# Mutating a nanobody against a DUF721 protein

A methionine, set in a helix just after a glycine and a proline, marks this site on the DUF721 domain-containing protein from Cytophagales. Around it lie hydrophobic and charged side chains, mostly on helices.

The target sequence: MAGYNKKGSKRNAGISTLKDSIQEMFKEFKLDAKYKETELIKSWPELMGPMIAKRTTKVFIKDKKMFVKLNSAPLKRELSMSRSKILALFHQKFGEILIEDIVFL

The starting nanobody: EVQLVESGGGLVQAGGSLRLSCAASGFTGLIISTTWYRQAPGKEREWVAAIILPSYRDYADSVKGRFTISRDNSKNTVYLQMNSLKPEDTAVYYCNVYRISGSGTAGDYWGQGTQVTVSS

Predicted complex (target, then binder):
Amino acid sequence: MAGYNKKGSKRNAGISTLKDSIQEMFKEFKLDAKYKETELIKSWPELMGPMIAKRTTKVFIKDKKMFVKLNSAPLKRELSMSRSKILALFHQKFGEILIEDIVFL
Amino acid sequence: EVQLVESGGGLVQAGGSLRLSCAASGFTGLIISTTWYRQAPGKEREWVAAIILPSYRDYADSVKGRFTISRDNSKNTVYLQMNSLKPEDTAVYYCNVYRISGSGTAGDYWGQGTQVTVSS
């Protein structure tokens, strides 16, 4: 990566300026994706409330799926039956489809 | 416009039973859970029992085996059957509903409470 960088501003013409602009875009895509992942994970307890949150041990995102680990097998079975309703809450909250499925572990 | 009305509290001897009711009206959107809480004088409010969509039921350790939460959808009412009551169960009991509105906003709603007093 050659050349100088000025964040968020137009660069002078040239190959080094184009490379810098492309790298800035990739960095912003990476930060945006990480931000969206963090917001998705935070929204689980916010949408599902304290009674479900206290039974949730881990939440993570992989391959556009939200994985939710619960410390209660009966709760896991019950929430699996409402999976589509729960997924719709995430689609509504974010105004776009950021996850395609929820998997209860 | 959302209303929760608790009833069924009262004075009962230790070992006795009471059934609390939480009648809900004016709710739109998705109800995630209905939870009974209680608060004794000088103590923090604590959860007691919850029914979570679609029908999972959870209990605090202190009431397991003695209390049963249930729901009557035809009356939009959640019940707490309290058996083998102890003086330690004396508290104001509150109904709480956790709901996601049609706009996607989460909120919890509280009733005004019903007093349960267990005499020894």
């Amino acid at each position: 990566m050659a050349g100088y960088n000025k964040k968020g501003s137009k660069r002078n013409a040239g190959i080094s300026t184009l490379k810098d602009s492309i790298q800035e875009m990739f960095k912003e895509f990476k930060l945006d994706a990480k931000y969206k992942e963090t917001e998705l994970i935070k929204s689980w307890p916010e949408l599902m409330g304290p009674m479900i949150a206290k039974r949730t041990t881990k939440v993570f995102i992989k391959d556009k799926k939200m994985f939710v680990k619960l410390n209660s097998a009966p709760l896991k079975r019950e929430l699996s039956m409402s999976r589509s309703k729960i997924l719709a809450l995430f689609h509504q909250k974010f105004g776009e489809i950021l996850i395609e499925d929820i998997v209860f572990l | 416009e959302v209303q929760l009305v608790e009833s069924g509290g009262g004075l009962v001897q230790a070992g006795g039973s009471l059934r609390l009711s939480c009648a809900a009206s004016g709710f739109t959107g998705l109800i995630i859970s209905t939870t009974w809480y209680r608060q004794a004088p000088g103590k923090e409010r604590e959860w007691v029992a919850a029914i979570i969509l679609p029908s999972y039921r959870d209990y605090a350790d202190s009431v397991k085996g003695r209390f049963t939460i249930s729901r009557d959808n035809s009356k939009n009412t959640v019940y707490l059957q309290m058996n083998s009551l102890k003086p330690e169960d004396t508290a104001v009991y509150y109904c709480n509903v956790y709901r996601i509105s049609g706009s996607g906003t989460a909120g919890d709603y509280w009733g005004q409470g019903t007093q349960v007093t267990v005499s020894s």

Residues are numbered sequentially along each chain, without an antibody numbering scheme. All structures and binding effects here are computed, and none is measured. Each mutant is made from and compared with the template, the best nanobody so far, and every mutation is in the binder.

## 1. Position 50

Problem: In CDR2, A50 rests against target M51. What does A to Y at position 50 do?

Solution: The mutant is predicted to bind far worse. Tyrosine still meets M51, but binder W47 leaves target M51 and K54, and binder D58 loses its salt bridge to K54. The ring probably crowds a snug spot.

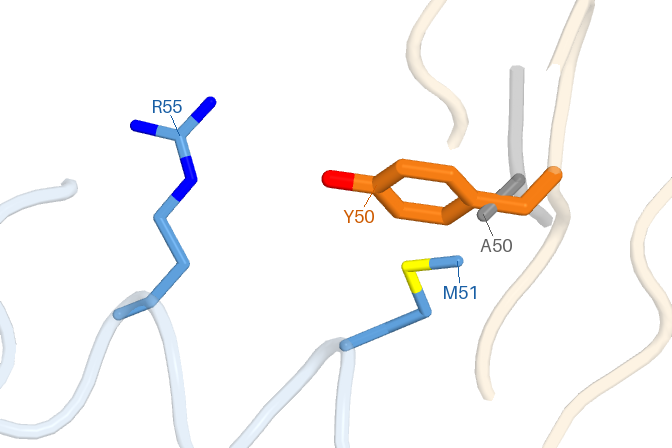
A to Y at position 50 near target M51 and R55, with the old side chain gray, the new one orange and target residues blue. Only one of the repeated predictions is pictured each time, with dashes for its possible hydrogen bonds; some don't hold up in repeat predictions, and the text doesn't count them.

## 2. Positions 55 and 58

Problem: In CDR2, S55 hydrogen-bonds to target E78, and D58 forms salt bridges with target K54 and R55. What follows from S to A at position 55 with D to Y at position 58?

Solution: Computed binding drops sharply, and the nanobody cannot be placed reliably. Losing either the serine hydroxyl or the negative charge could be responsible.

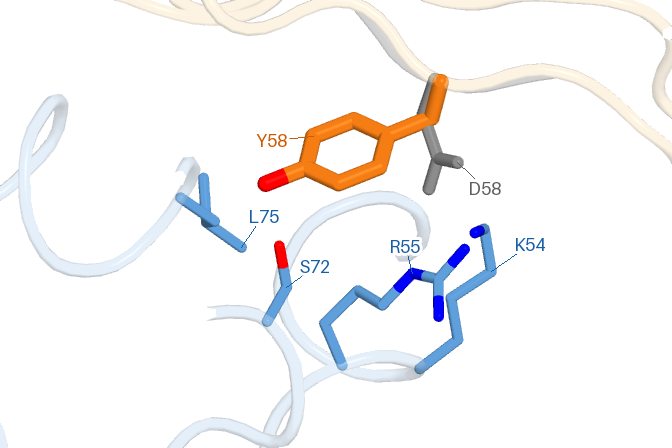
D to Y at position 58, laid onto the template's pose, with target K54, R55, S72 and L75.

## 3. Positions 54 and 56

Problem: In CDR2, P54 touches target E78, while Y56 hydrogen-bonds to target S72 and lies against P74, L75 and E78. How does P to N at position 54 with Y to R at position 56 fare?

Solution: The modelled interaction gets much weaker. Asparagine only grazes E78, and arginine trades the ring's contacts for a place beside target R55. Repulsion between like charges may contribute, though neither mutation is tested alone.

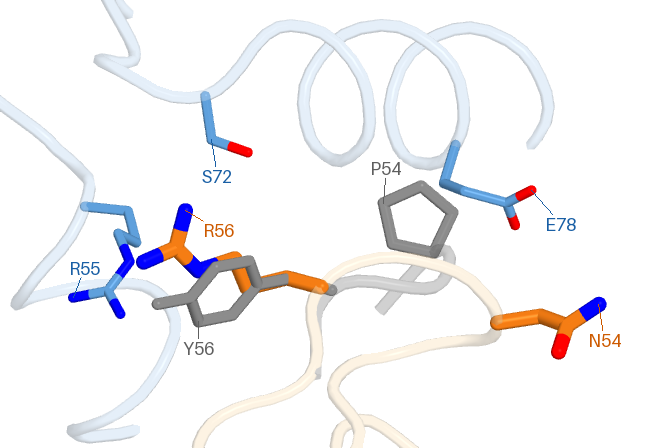
Y to R at position 56 and P to N at position 54 near target R55, S72 and E78, with the old binder laid onto the new pose.

## 4. Position 98

Problem: In CDR3, Y98 hydrogen-bonds to the backbone of target E46 and covers M48, G49 and P50. What happens with Y to S at position 98?

Solution: Predicted binding is far weaker, with no dependable pose. Serine is probably too short to span this stretch, and no other mutation makes up the loss.

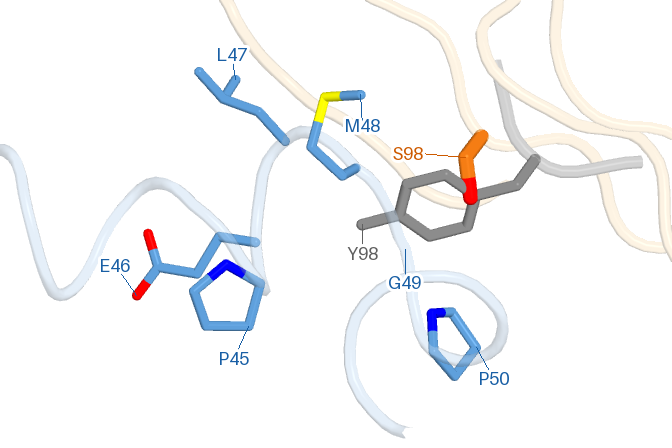
Y to S at position 98 beside target P45 through P50.

## 5. Positions 56 and 102

Problem: Y56 contacts target S72, P74, L75 and E78, and the backbone of G102 in CDR3 bonds to target Q92. What about Y to W at position 56 with G to S at position 102?

Solution: The pair is expected to hurt binding. Serine keeps the Q92 bond, while tryptophan gives up S72 and reaches target R55. Binder W47 and D58 both lose target K54, so the larger ring may shift the fit, although serine could share the blame.

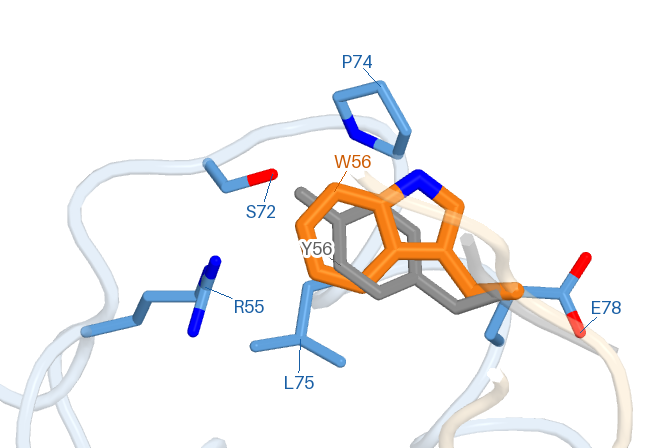
Y to W at position 56 among target R55, S72, P74, L75 and E78.

## 6. Position 98

Problem: Y98 bonds to the target's E46 backbone and spans M48 to P50. How does Y to L at position 98 compare?

Solution: This mutant is predicted to bind worse. Leucine retains only M48, and its side chain cannot hydrogen-bond. Hydrophobic bulk alone seems a poor match for exposed backbone.

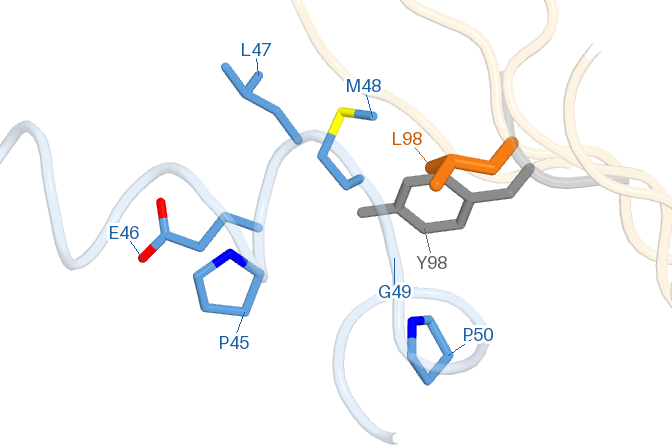
Y to L at position 98 beside target P45 through P50.

## 7. Position 54

Problem: P54 leans on target E78. What is the effect of P to R at position 54?

Solution: Computed binding goes up, and this mutant becomes the template. The backbone at 54 now hydrogen-bonds to E78, and binder L53 also touches that glutamate. Proline lacks a backbone NH, so supplying one likely explains the gain; no salt bridge from the arginine appears.

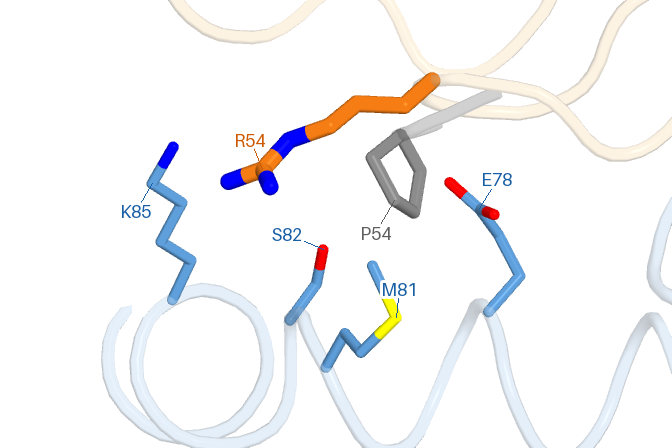
P to R at position 54 near target E78, M81, S82 and K85.

## 8. Positions 53 and 98

Problem: In CDR2, L53 touches target E78 and L79, while Y98 bonds to target E46 and covers L47 to P50. What comes of L to W at position 53 with Y to T at position 98?

Solution: Predicted binding is about the same, so the template stays. Tryptophan nestles among target M48, L79, S82 and I86 and hydrogen-bonds to S82, whereas threonine merely brushes G49 and P50. A gain at 53 may offset a loss at 98.

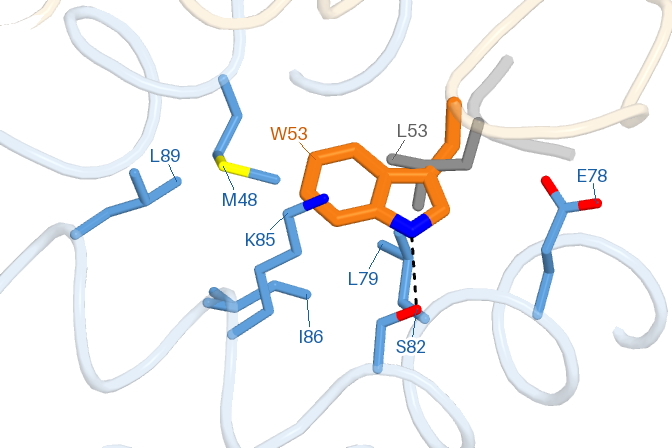
L to W at position 53 among target M48, L79, S82 and I86.

## 9. Positions 55 and 58

Problem: S55 bonds to target E78 through backbone and side chain, and D58 pairs with target K54 and R55. What does S to H at position 55 with D to N at position 58 do?

Solution: The modelled interaction weakens greatly. Histidine keeps the backbone bond but not the side-chain one, and asparagine hardly reaches R55. Since asparagine resembles aspartate without the charge, the missing salt bridges are a plausible cause.

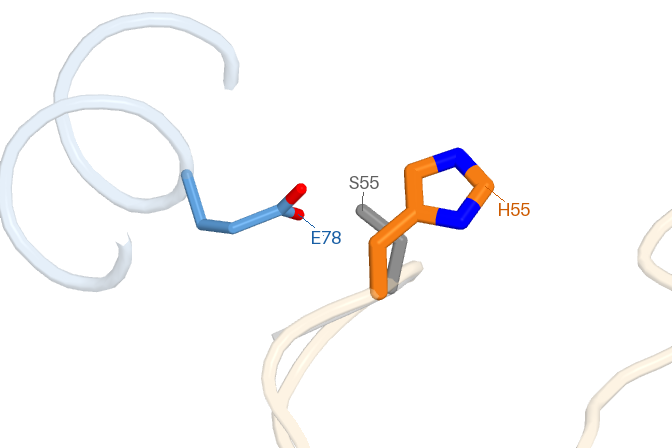
S to H at position 55 beside target E78.

## 10. Positions 58 and 102

Problem: D58 pairs with target K54 and R55, and G102 bonds to target Q92. How does D to G at position 58 with G to S at position 102 turn out?

Solution: The mutant is predicted to bind much worse. Glycine makes no lasting contact, serine only skims target L89 and Q92, and binder T35 loses target M51. Suspicion again falls on the lost charge, though serine may contribute.

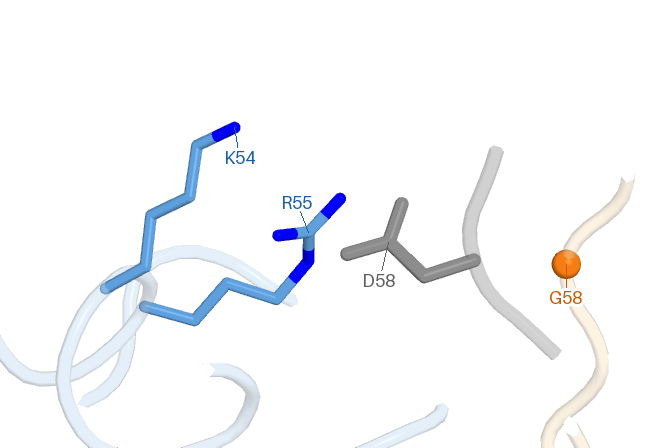
D to G at position 58 opposite target K54 and R55.

## 11. Positions 56 and 98

Problem: Y56 bonds to target S72 and touches P74, L75 and E78; Y98 bonds to target E46 and covers L47 to P50. What results from Y to F at position 56 with Y to H at position 98?

Solution: Predicted binding is stronger, and both mutations enter the template. Phenylalanine stays against S72, P74 and L75 without a hydrogen bond. Histidine bonds to the backbone of L47 and G49 while touching M48. Its compact polar ring may suit that backbone, but the credit belongs to the pair.

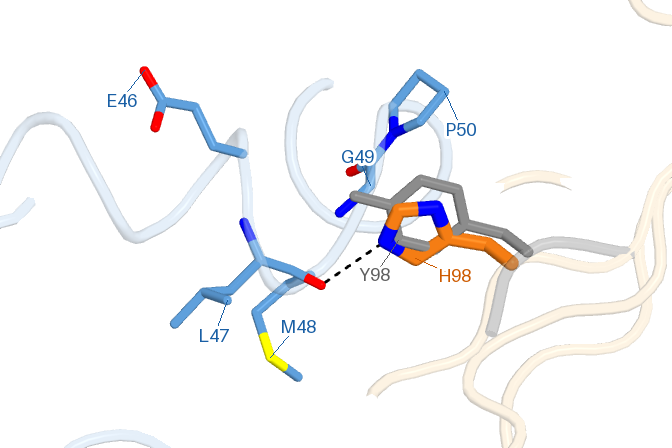
Y to H at position 98 beside target E46 through P50.

## 12. Position 30

Problem: In CDR1, L30 lies against target K85 and L89. What does L to D at position 30 change?

Solution: Computed binding holds about level, and the template stays. Aspartate only grazes K85, forming no salt bridge. Hydrogen bonds gained from binder H98 to target E46 and from binder G102 to target Q92 may balance the lost packing.

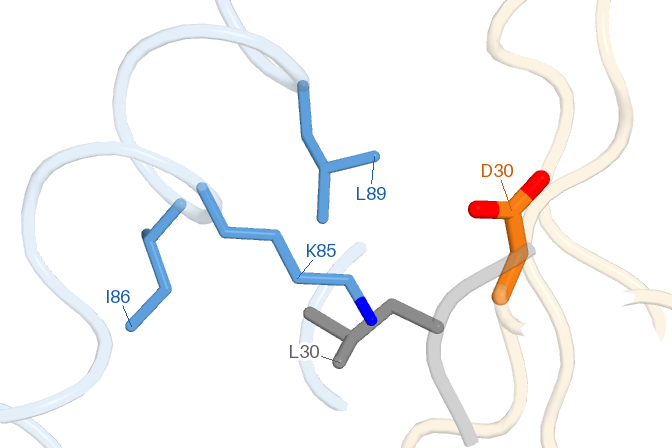
L to D at position 30 near target K85, I86 and L89.

## 13. Position 99

Problem: In CDR3, R99 has no lasting contact with the target. How does R to E at position 99 fare?

Solution: The modelled interaction is essentially unchanged, and the mutation is not kept. Glutamate also stays clear of the target, which probably explains why reversing the charge matters little.

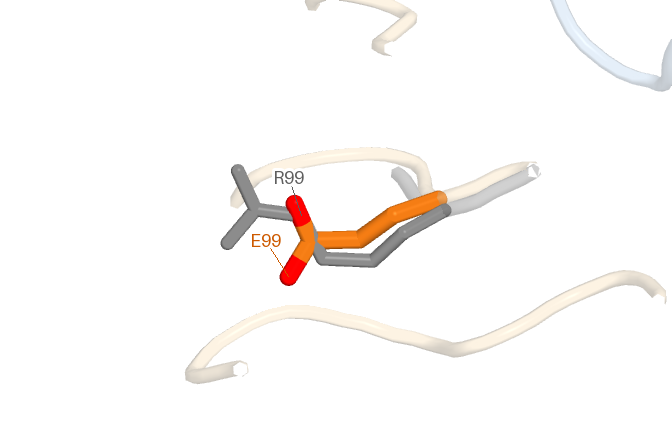
R to E at position 99, with no target residue close enough to draw.

## 14. Position 103

Problem: In CDR3, S103 brushes target Q92 and K93. What follows from S to A at position 103?

Solution: It is expected neither to help nor to hurt binding, and the template stands. Alanine makes the same faint contacts, suggesting the hydroxyl does little here.

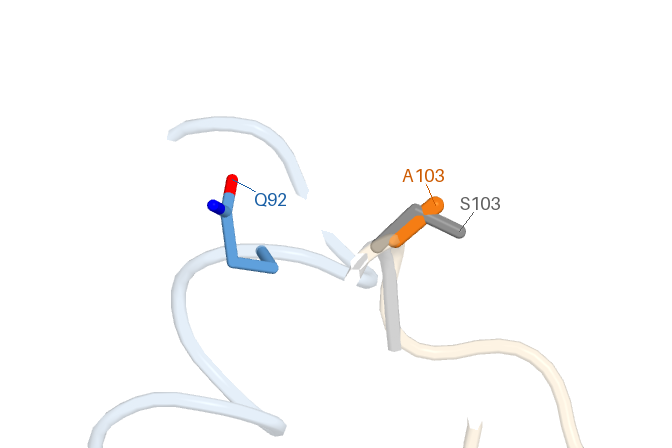
S to A at position 103 near target Q92.

## 15. Positions 55 and 56

Problem: S55 bonds to target E78, and F56 rests on target S72, P74 and L75. What about S to I at position 55 with F to Y at position 56?

Solution: Predicted binding stays about the same, so neither is kept. Isoleucine preserves only the backbone bond to E78. Tyrosine regains its S72 bond and adds a backbone bond to E78, perhaps compensating. The serine hydroxyl thus looks dispensable here, which points toward D58 in mutants 2 and 9.

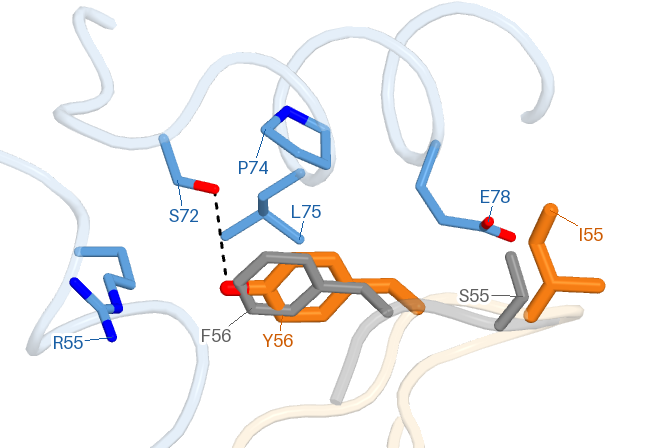
F to Y at position 56 and S to I at position 55 near target S72, P74, L75 and E78.

## 16. Position 54

Problem: R54 hydrogen-bonds through its backbone to target E78. What does R to V at position 54 do?

Solution: The mutant is predicted to bind about as well, and arginine stays. Valine makes the same bond, supporting the idea that the backbone NH matters more than the charge.

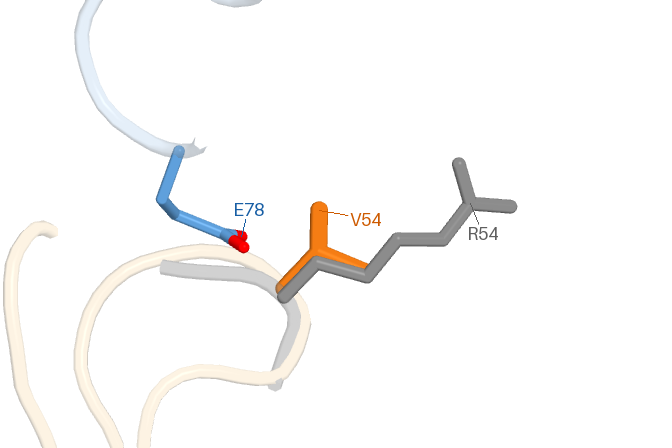
R to V at position 54 beside target E78.

## 17. Positions 32 and 58

Problem: In CDR1, I32 touches target M48 and I52, while D58 pairs with target K54 and R55. What comes of I to K at position 32 with D to Q at position 58?

Solution: Computed binding falls steeply. Lysine finds no stable partner, and glutamine manages only a hydrogen bond to R55. Both a charge facing hydrophobic residues and the lost salt bridges could be costly.

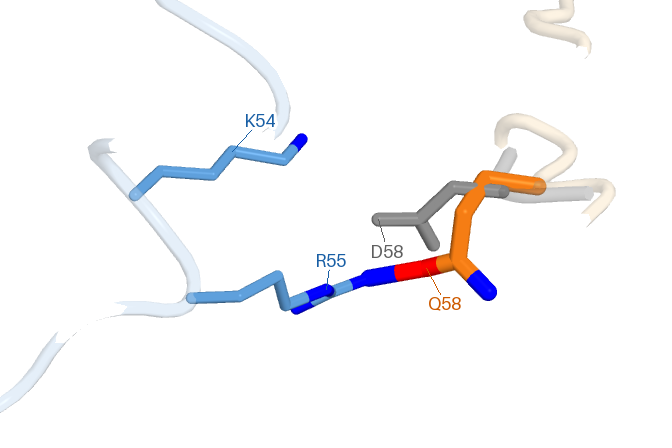
D to Q at position 58 opposite target K54 and R55.

## 18. Positions 57 and 103

Problem: In CDR2, R57 makes no sustained target contact, and S103 skims target Q92 and K93. How does R to L at position 57 with S to A at position 103 compare?

Solution: The modelled interaction hardly changes, and the template stays. Leucine remains out of contact and alanine remains peripheral, so neither position seems to contribute much.

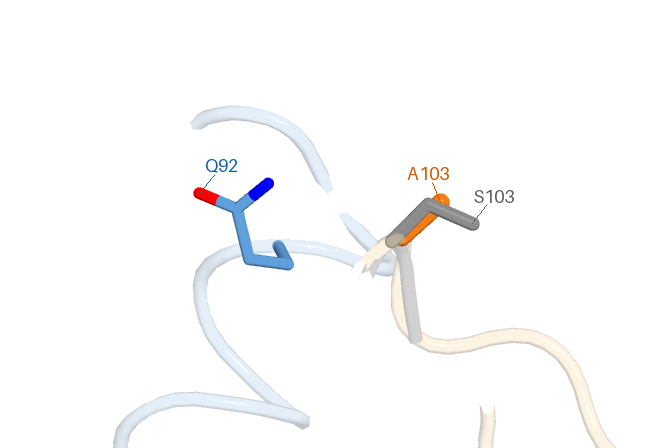
S to A at position 103 near target Q92.

## What this target wants

The best design overall is mutant 11, carrying P to R at position 54, Y to F at position 56 and Y to H at position 98. It is predicted to bind far better than the start, with a confidently modelled interface.

Its sequence: EVQLVESGGGLVQAGGSLRLSCAASGFTGLIISTTWYRQAPGKEREWVAAIILRSFRDYADSVKGRFTISRDNSKNTVYLQMNSLKPEDTAVYYCNVHRISGSGTAGDYWGQGTQVTVSS

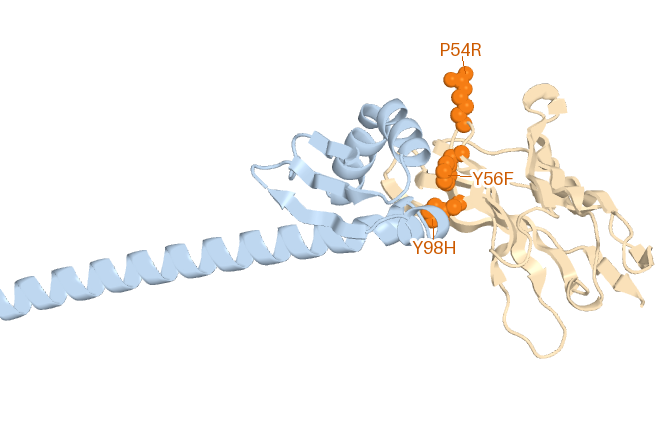
The final complex, with the target pale blue, the binder pale orange and the side chains that differ from the start as orange spheres.

The predictions favor a close fit around target M51, supplied by binder T35, W47, I52 and a small residue at 50. Hydrophobic binder residues I32, L53 and I100 extend this surface. The predictions also favor aspartate at binder position 58, facing target K54 and R55: every mutant replacing it is predicted to bind far worse, although each carries another mutation.

Target E78 is best met by backbone hydrogen bonds from binder positions 54 and 55, with arginine or valine serving at 54. Phenylalanine or tyrosine suits binder position 56, against target P74 and L75. At binder position 98, the predictions favor a ring that can hydrogen-bond to the target's backbone, such as histidine or tyrosine. Binder positions 30, 57, 99 and 103 tolerate the changes tried.

The predictions argue against bulk at 50, proline at 54, loss of the charge at 58, and serine or leucine at 98. Arginine or tryptophan at 56 and lysine at 32 also look risky, though that evidence comes only from paired mutations.